# A nanobody against a phage tail fiber protein

The target was a phage tail fiber protein from Pseudomonadota.

Target sequence: MFYSKSTGGFYDPEIHGEREIEVVQTDPDTGETIDRWMEMNPDTKIPADAVEITAEEHVALLAGQSAGQRIGSDAGGYPVLIDPPPPTAAELSAAIRAERNARLAACDWTMLPDAPLSAAQVSSWQTYRQALRDLTDQAGFPAAVVWPVAP

Starting nanobody, numbered sequentially along the chain: QVQLQESGGGLVQAGDSLRLSCAASGRTSGIKVMGWFRQAPGKEREFVAASSITDVYADSVKGRFTISRNNAKNTVYLQMNSLKPEDTAVYYCVALRLDYDDDDGHYTSETYWGQGTQVTVSS

This is the structural model for those sequences.
Amino acid sequence: MFYSKSTGGFYDPEIHGEREIEVVQTDPDTGETIDRWMEMNPDTKIPADAVEITAEEHVALLAGQSAGQRIGSDAGGYPVLIDPPPPTAAELSAAIRAERNARLAACDWTMLPDAPLSAAQVSSWQTYRQALRDLTDQAGFPAAVVWPVAP
Amino acid sequence: QVQLQESGGGLVQAGDSLRLSCAASGRTSGIKVMGWFRQAPGKEREFVAASSITDVYADSVKGRFTISRNNAKNTVYLQMNSLKPEDTAVYYCVALRLDYDDDDGHYTSETYWGQGTQVTVSS
């Protein structure tokens, strides 16, 4: 198994072609081997910068990626697992707005006319929904948000 | 405008089951909640069940009624099991359309009602 820093991809010689191929020269009259040597395989899809890794290393890298890490490269061009970068302010804002919208949706039924709620319950739900809408006005938004508690 | 068409009402015996259907047509984008209310003769219209991200039931029907939705057909269903004479009413489909402004969560709301379907449960 091979890893290329330049492409970020993994390559299998059985699929992408061996990097070197054996060239055999035979006597055309007898079929006997005259000579053999190794040459670069011109048909290989494996990048020239690729380094060899074990099957165990490949499985471990994929497992880490499935667990939320990223695959980067070390100074020698070998693959390593790295933690993802922290979210930007814009990404964090989008995630918080998505969660706020999900919480609003979960209580949309309280907006039905004559929903089975007392006047006090209607007021509590309206206060909660307003606090959700005002969440982006908090001083700590988006980095330190205080979520209102549902009634 | 949204139009709601109920079906599946009828006359049944206590202990029987019925399944109501309500199909929405017209401007159906933005319908966030679909549900059922009922009104017995001489009584106020009362909540039965609503379906959105969650399903909500009146206490009087919990465990007996099940609400479900097919969003591809814009249709809500009410499976009514173990019917009692007290369940006799006109059942109205309701749809709540909410249009949120994504930036600050402001919204407009519109409520739509079906014509109703009669359910009669004899003892």

All structures and effects on binding described here were predicted by computation, and none was measured in the laboratory.

## CDR3 at target Met111 and Leu112

The first trial made the mutation L96A in the nanobody, and it scored far below the starting design, which served as the template. Leu96, in CDR3, had packed against target Met111 and Leu112, where a helix gives way to a loop. With alanine in its place, no reliable binding arrangement was predicted. Alanine keeps only a methyl group, so the mutation probably emptied a hydrophobic space that leucine had filled.

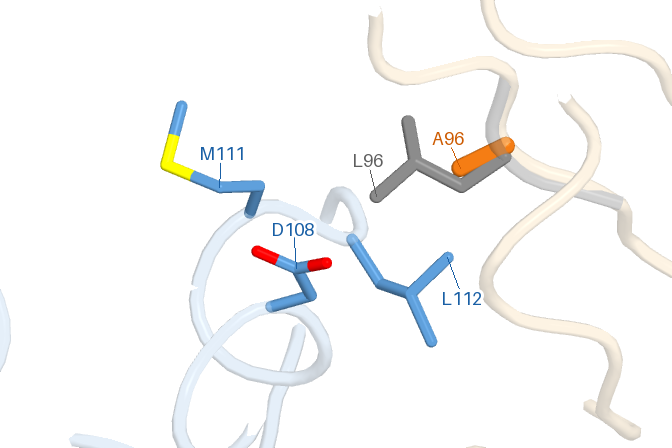
L96A is shown beside target Asp108, Met111 and Leu112, with the old side chain in gray, the new one in orange and target residues in blue. Dashes in these pictures mark polar contacts in a single prediction; the text goes by what most predictions agree on, which may be fewer bonds.

The second trial paired L96W with T111V and was computed to be strongly unfavorable. In the template, the nanobody's Thr111 rested on target Pro113, next to the patch covered by Leu96. The mutant could not be placed on the target with confidence. A rigid indole may have been too large for the leucine's space, although valine also removed the threonine hydroxyl, and the two effects could not be separated.

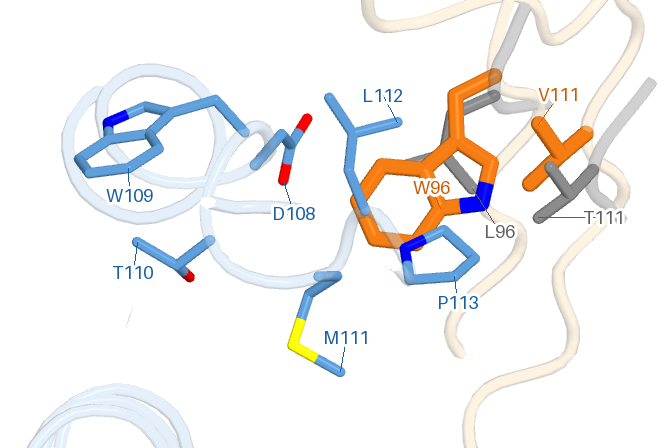
L96W and T111V are shown with the target stretch from Asp108 to Pro113.

In the third trial, I53F, L96F and Y107T together were predicted to be severely damaging. Ile53 of CDR2 had lain against target Ala105, and Tyr107 of CDR3 against target Met111 and Arg133. No trustworthy complex remained to show which loss mattered. Another aromatic ring at position 96 was one plausible cause, and the removal of the tyrosine ring was another.

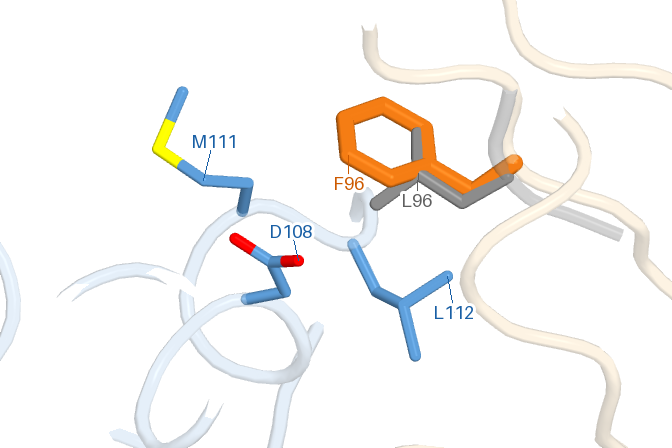
L96F is shown near target Asp108, Met111 and Leu112.

## The CDR loops along the target helices

The fourth trial combined I53F, G105W and H106Q, with a result predicted to be neutral. Phenylalanine spread the CDR2 contact from target Ala105 to Ala102 and Ala106, whose small side chains leave room on the helix surface. In CDR3, Gly105 had only grazed target Arg100 and Arg133, and the much larger tryptophan merely brushed Gln130 and Arg133. Glutamine lost the faint contact of His106 with target Arg133. The added bulk brought no net gain, so the template was retained, but the result suggested that I53F had not been the main problem in the third trial.

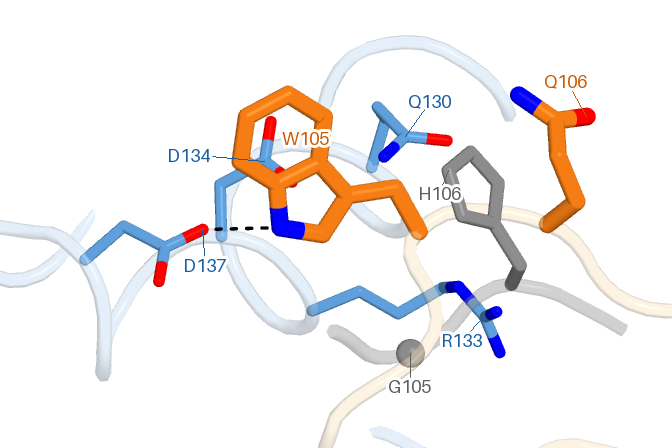
G105W and H106Q are shown near target Gln130, Arg133, Asp134 and Asp137, with the old binder superimposed on the new pose.

V33A, alone in the fifth trial, was predicted to be highly deleterious. Val33 of CDR1 had nestled against target Asp108, Trp109 and Leu112, and without it the predicted binding mode became uncertain. The loss of two methyl groups probably left a gap beside the tryptophan and leucine. Val33 and Leu96 both met target Leu112 and both were sensitive to truncation, which pointed to a shared hydrophobic core.

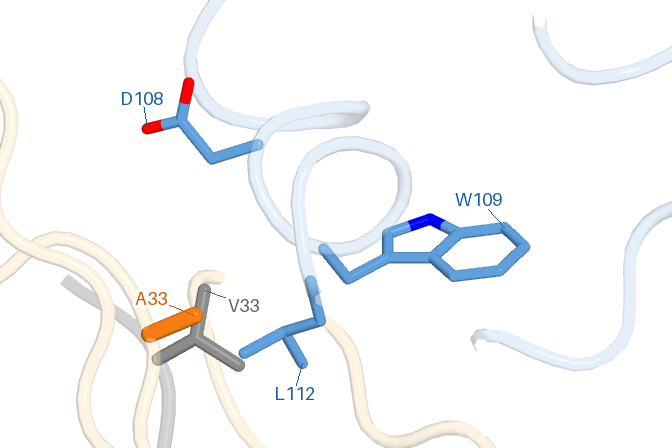
V33A is shown with target Asp108, Trp109 and Leu112.

The sixth trial introduced L96F, Y100H and Y107F, and again scored far below the template. Tyr100 of CDR3 had packed on target Leu104 and Asp108 and formed hydrogen bonds to Asp108 and Arg129, which a shorter histidine might not reach. Phenylalanine at 107 preserved the ring that had lain on target Met111 and Arg133. No dependable pose emerged to test either idea, but L96F was common to this trial and the third, adding to the suspicion that the site suited an aromatic ring poorly.

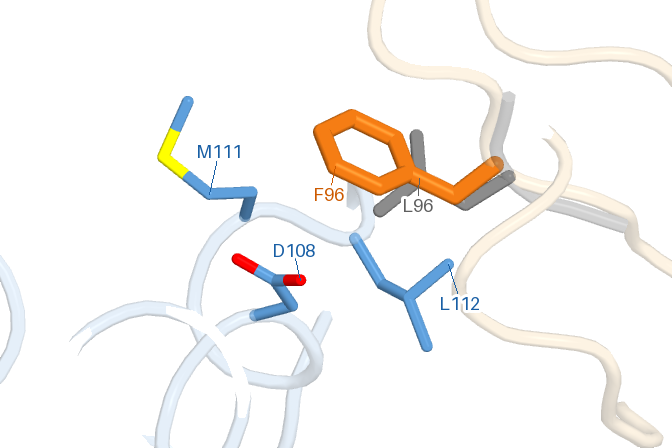
L96F is shown against target Met111 and Leu112, with Asp108 nearby.

## The surroundings of target Asp108

The seventh trial, I53L with L98N, was computed to be unfavorable. Leucine at 53 kept the contact with target Ala105 and added Ala106. In CDR3, Leu98 had packed against target Asp108, and asparagine formed a hydrogen bond to it instead. Elsewhere, nanobody Phe37 reached target Leu112, Leu96 reached Asp108, and the backbone of Asp102 bonded to Arg97. These additions did not account for the decline. One possibility was that a hydrogen bond in competition with water repaid too little of the lost leucine packing.

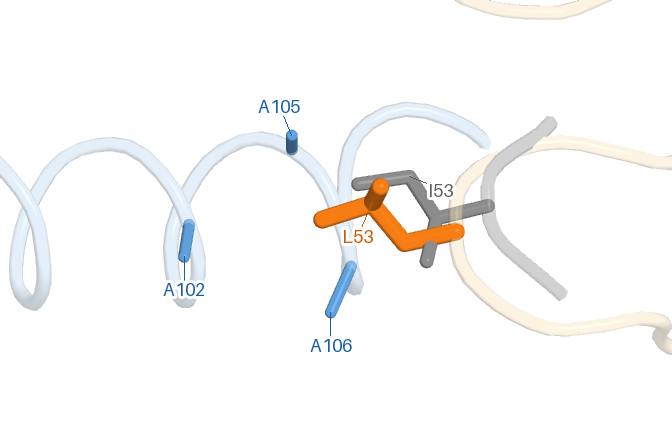
I53L is shown facing target Ala102, Ala105 and Ala106.

V33L, Y100D and D103L made up the eighth trial, which scored below the template. Leucine at 33 met the same target residues as valine had. Aspartate at 100 held no lasting contact, giving up the tyrosine's packing and hydrogen bonds, and the nearby Leu98 lost its contact with target Asp108. The backbone hydrogen bond of residue 103 moved from target Arg97 to Arg133. New contacts from nanobody Phe37 to target Leu112 and from Ser52 to the backbone of target Ala105 did not compensate. A short carboxylate near the acidic Asp108 was a likely liability, though it was not tested alone.

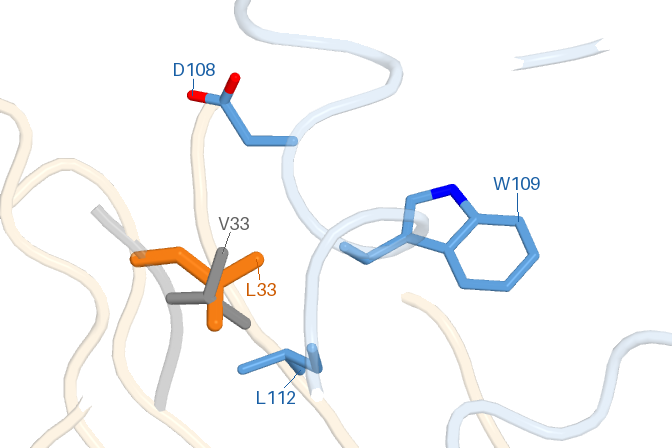
V33L is shown with target Asp108, Trp109 and Leu112.

The ninth trial brought together K32R, V33H and D102W, a set predicted to be severely damaging. Lys32 of CDR1 had leaned on target Asp108, and Asp102 of CDR3 had bonded through its backbone to target Arg100. The mutant had no well-defined position on the target. Histidine put a polar ring where valine had met target Trp109 and Leu112, a plausible mismatch, but the bulky tryptophan or the arginine could also have contributed.

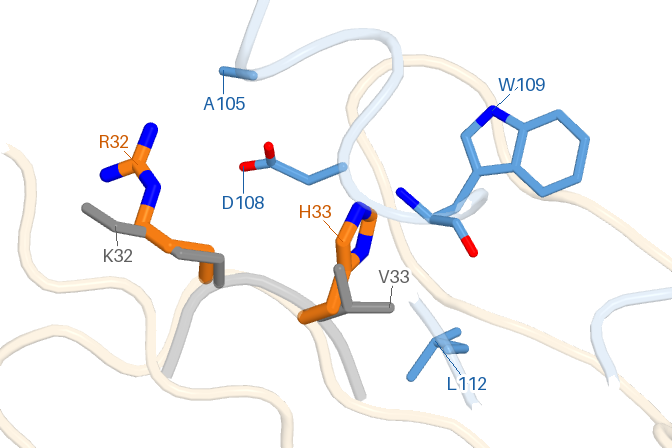
V33H and K32R are shown near target Ala105, Asp108, Trp109 and Leu112.

In the tenth trial, K32R and L98Y were computed to be unfavorable. Arginine made only glancing contact with target Asp108, where lysine had packed. Tyrosine at 98 retained the packing on Asp108 and added hydrogen bonds to it and to target Arg129, while nanobody Tyr107 gained one to Arg133. The contacts did not explain the outcome. As in the seventh trial, extra hydrogen bonds at position 98 came without any predicted benefit.

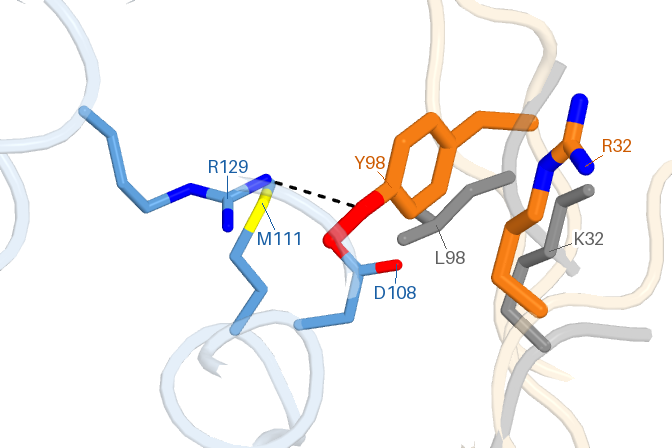
L98Y and K32R are shown with target Asp108, Met111 and Arg129.

## The arginine-rich face and its neighbors

The eleventh trial, V56I with G105N, was predicted to be beneficial, and this design became the template. Isoleucine in CDR2 packed on target Trp109 as valine had, with an extra carbon to offer the indole. Asparagine in CDR3 settled against target Arg133, which glycine had scarcely reached. Either mutation could have improved the fit, and asparagine may also have restrained a flexible part of the loop.

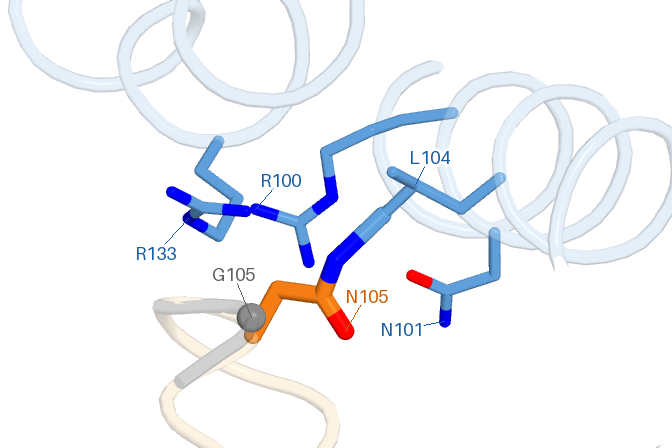
G105N is shown among target Arg100, Asn101, Leu104 and Arg133.

L98N, D102S and T111V followed in the twelfth trial and scored far below the new template. The original residues had supplied packing on target Asp108, a backbone hydrogen bond to Arg100 and packing on Pro113, respectively. The prediction no longer settled on a credible complex. L98N and T111V had each appeared in an unfavorable combination before, but neither had been isolated.

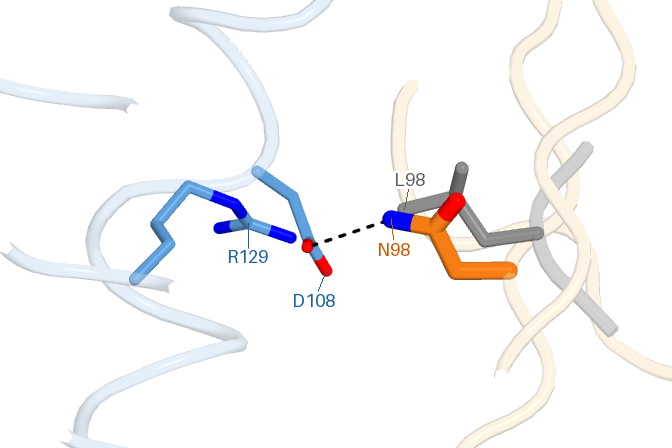
L98N is shown beside target Asp108 and Arg129.

The thirteenth trial tested D102S alone, and it was predicted to be tolerated, scoring about level with the template. Serine lost the backbone hydrogen bond to target Arg100 and only skimmed Arg97 and Arg100, while nanobody Tyr100 gained packing on target Leu104. That hydrogen bond thus seemed dispensable, which shifted suspicion for the preceding result toward L98N, T111V or the combination. The template kept Asp102.

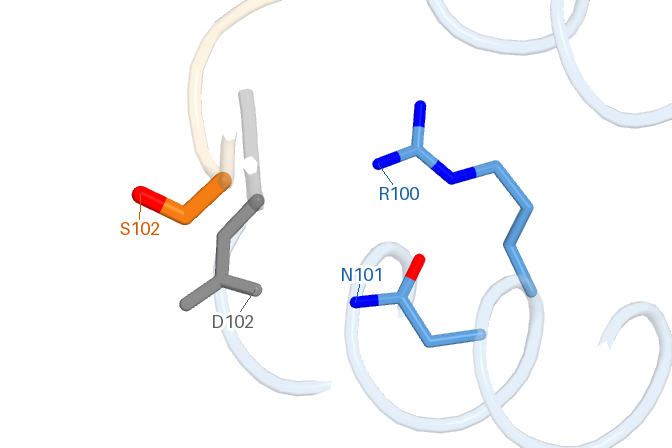
D102S is shown next to target Arg100 and Asn101.

Y107E, the sole mutation of the fourteenth trial, was predicted to be advantageous and was carried forward. Tyrosine had packed on target Met111 and Arg133 and formed a hydrogen bond to the latter. Glutamate still packed on Arg133 and made salt bridges with both Arg129 and Arg133. These arginines lie one helical turn apart, so a single carboxylate could engage the pair, the likely source of the gain. Nanobody Leu98 took up contact with target Met111, Tyr100 packed on Leu104, and the backbone of Asn105 bonded to Gln130.

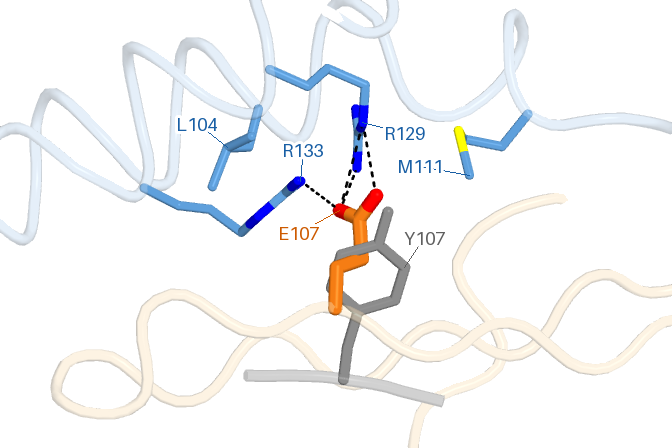
Y107E is shown with target Leu104, Met111, Arg129 and Arg133.

The fifteenth trial combined G30N, I53V and Y100L. It scored above the template and replaced it. Position 30 in CDR1 made no persistent contact before or after, while valine at 53 covered target Ala106 as well as Ala105. Leucine at 100 gave up the tyrosine's packing on target Leu104 and hydrogen bond to Asp108, and lay against Arg133 instead. Nanobody Asp102 exchanged its hydrogen bonds to target Arg97, Arg100 and Asn101 for a salt bridge with Arg97, and Asn105 gained a hydrogen bond to target Thr136. CDR3 appeared to have reseated itself among the arginines, although no single mutation could be credited.

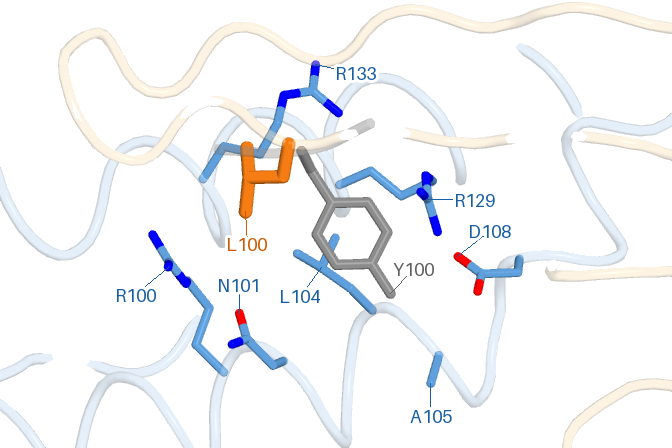
Y100L is shown amid target Arg100, Leu104, Asp108, Arg129 and Arg133.

K32R, on its own in the sixteenth trial, was predicted to be neutral and was not kept. Arginine packed on target Asp108 just as lysine had, and nanobody Val33 regained contact with target Trp109. The two long, basic side chains seemed interchangeable on this template, hinting that their partner mutations were more responsible for the ninth and tenth results.

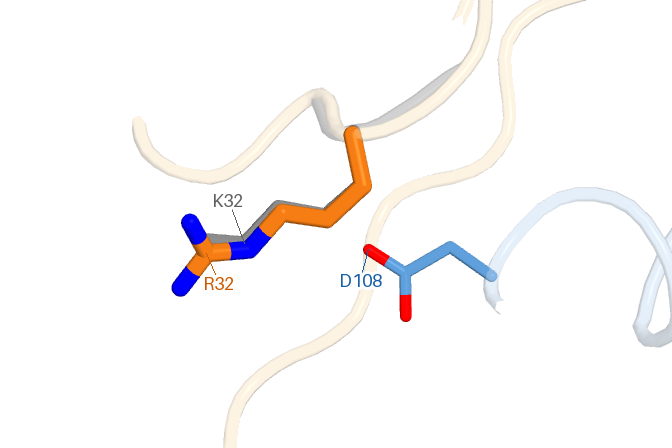
K32R is shown beside target Asp108.

## The interface as a whole

The best design came from the fifteenth trial and carried G30N, I53V, V56I, Y100L, G105N and Y107E. It scored far above the starting nanobody, with a confidently predicted interface.

Final sequence: QVQLQESGGGLVQAGDSLRLSCAASGRTSNIKVMGWFRQAPGKEREFVAASSVTDIYADSVKGRFTISRNNAKNTVYLQMNSLKPEDTAVYYCVALRLDLDDDDNHETSETYWGQGTQVTVSS

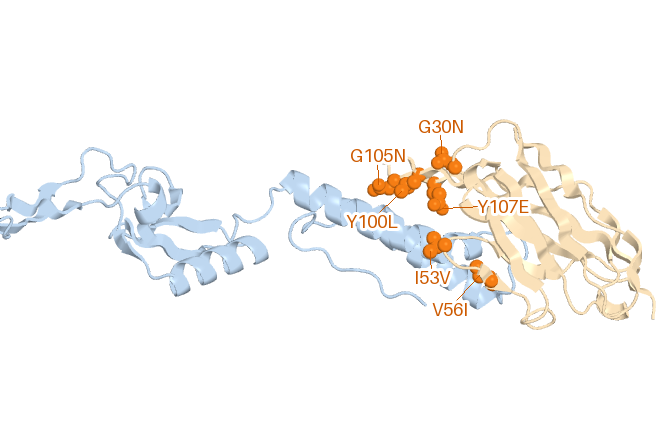
The whole final complex is shown with the target in pale blue, the binder in pale orange and the side chains that differ from the start as orange spheres.

The predictions favor a closely fitted aliphatic core around target Met111 and Leu112, built from nanobody Val33, Val94, Leu96 and Leu98. At its edges, they favor hydrophobic residues at 53 and 56 over target Ala105, Ala106 and Trp109. The best model also retains nanobody Lys32 on target Asp108, and Thr111, Phe37 and Phe47 along the target loop from Pro113 to Pro116, where framework Arg45 pairs with Asp114.

On the basic face, the predictions favor acidic side chains, most clearly Glu107 between target Arg129 and Arg133, despite its closeness to target Asp108. Nanobody Asp102 pairs with target Arg97 and Arg100, though serine was tolerated on an earlier template. Asn105 and Leu100 complete the packing on target Arg133.

The clearest changes to avoid are truncations of Val33 or Leu96. Aromatic rings at 96, histidine at 33, asparagine or tyrosine at 98, histidine or aspartate at 100, and valine at 111 were also disfavored, but only in combinations. Overall, the predictions favor preserving the shape of the core and matching the charge of the arginines beside it.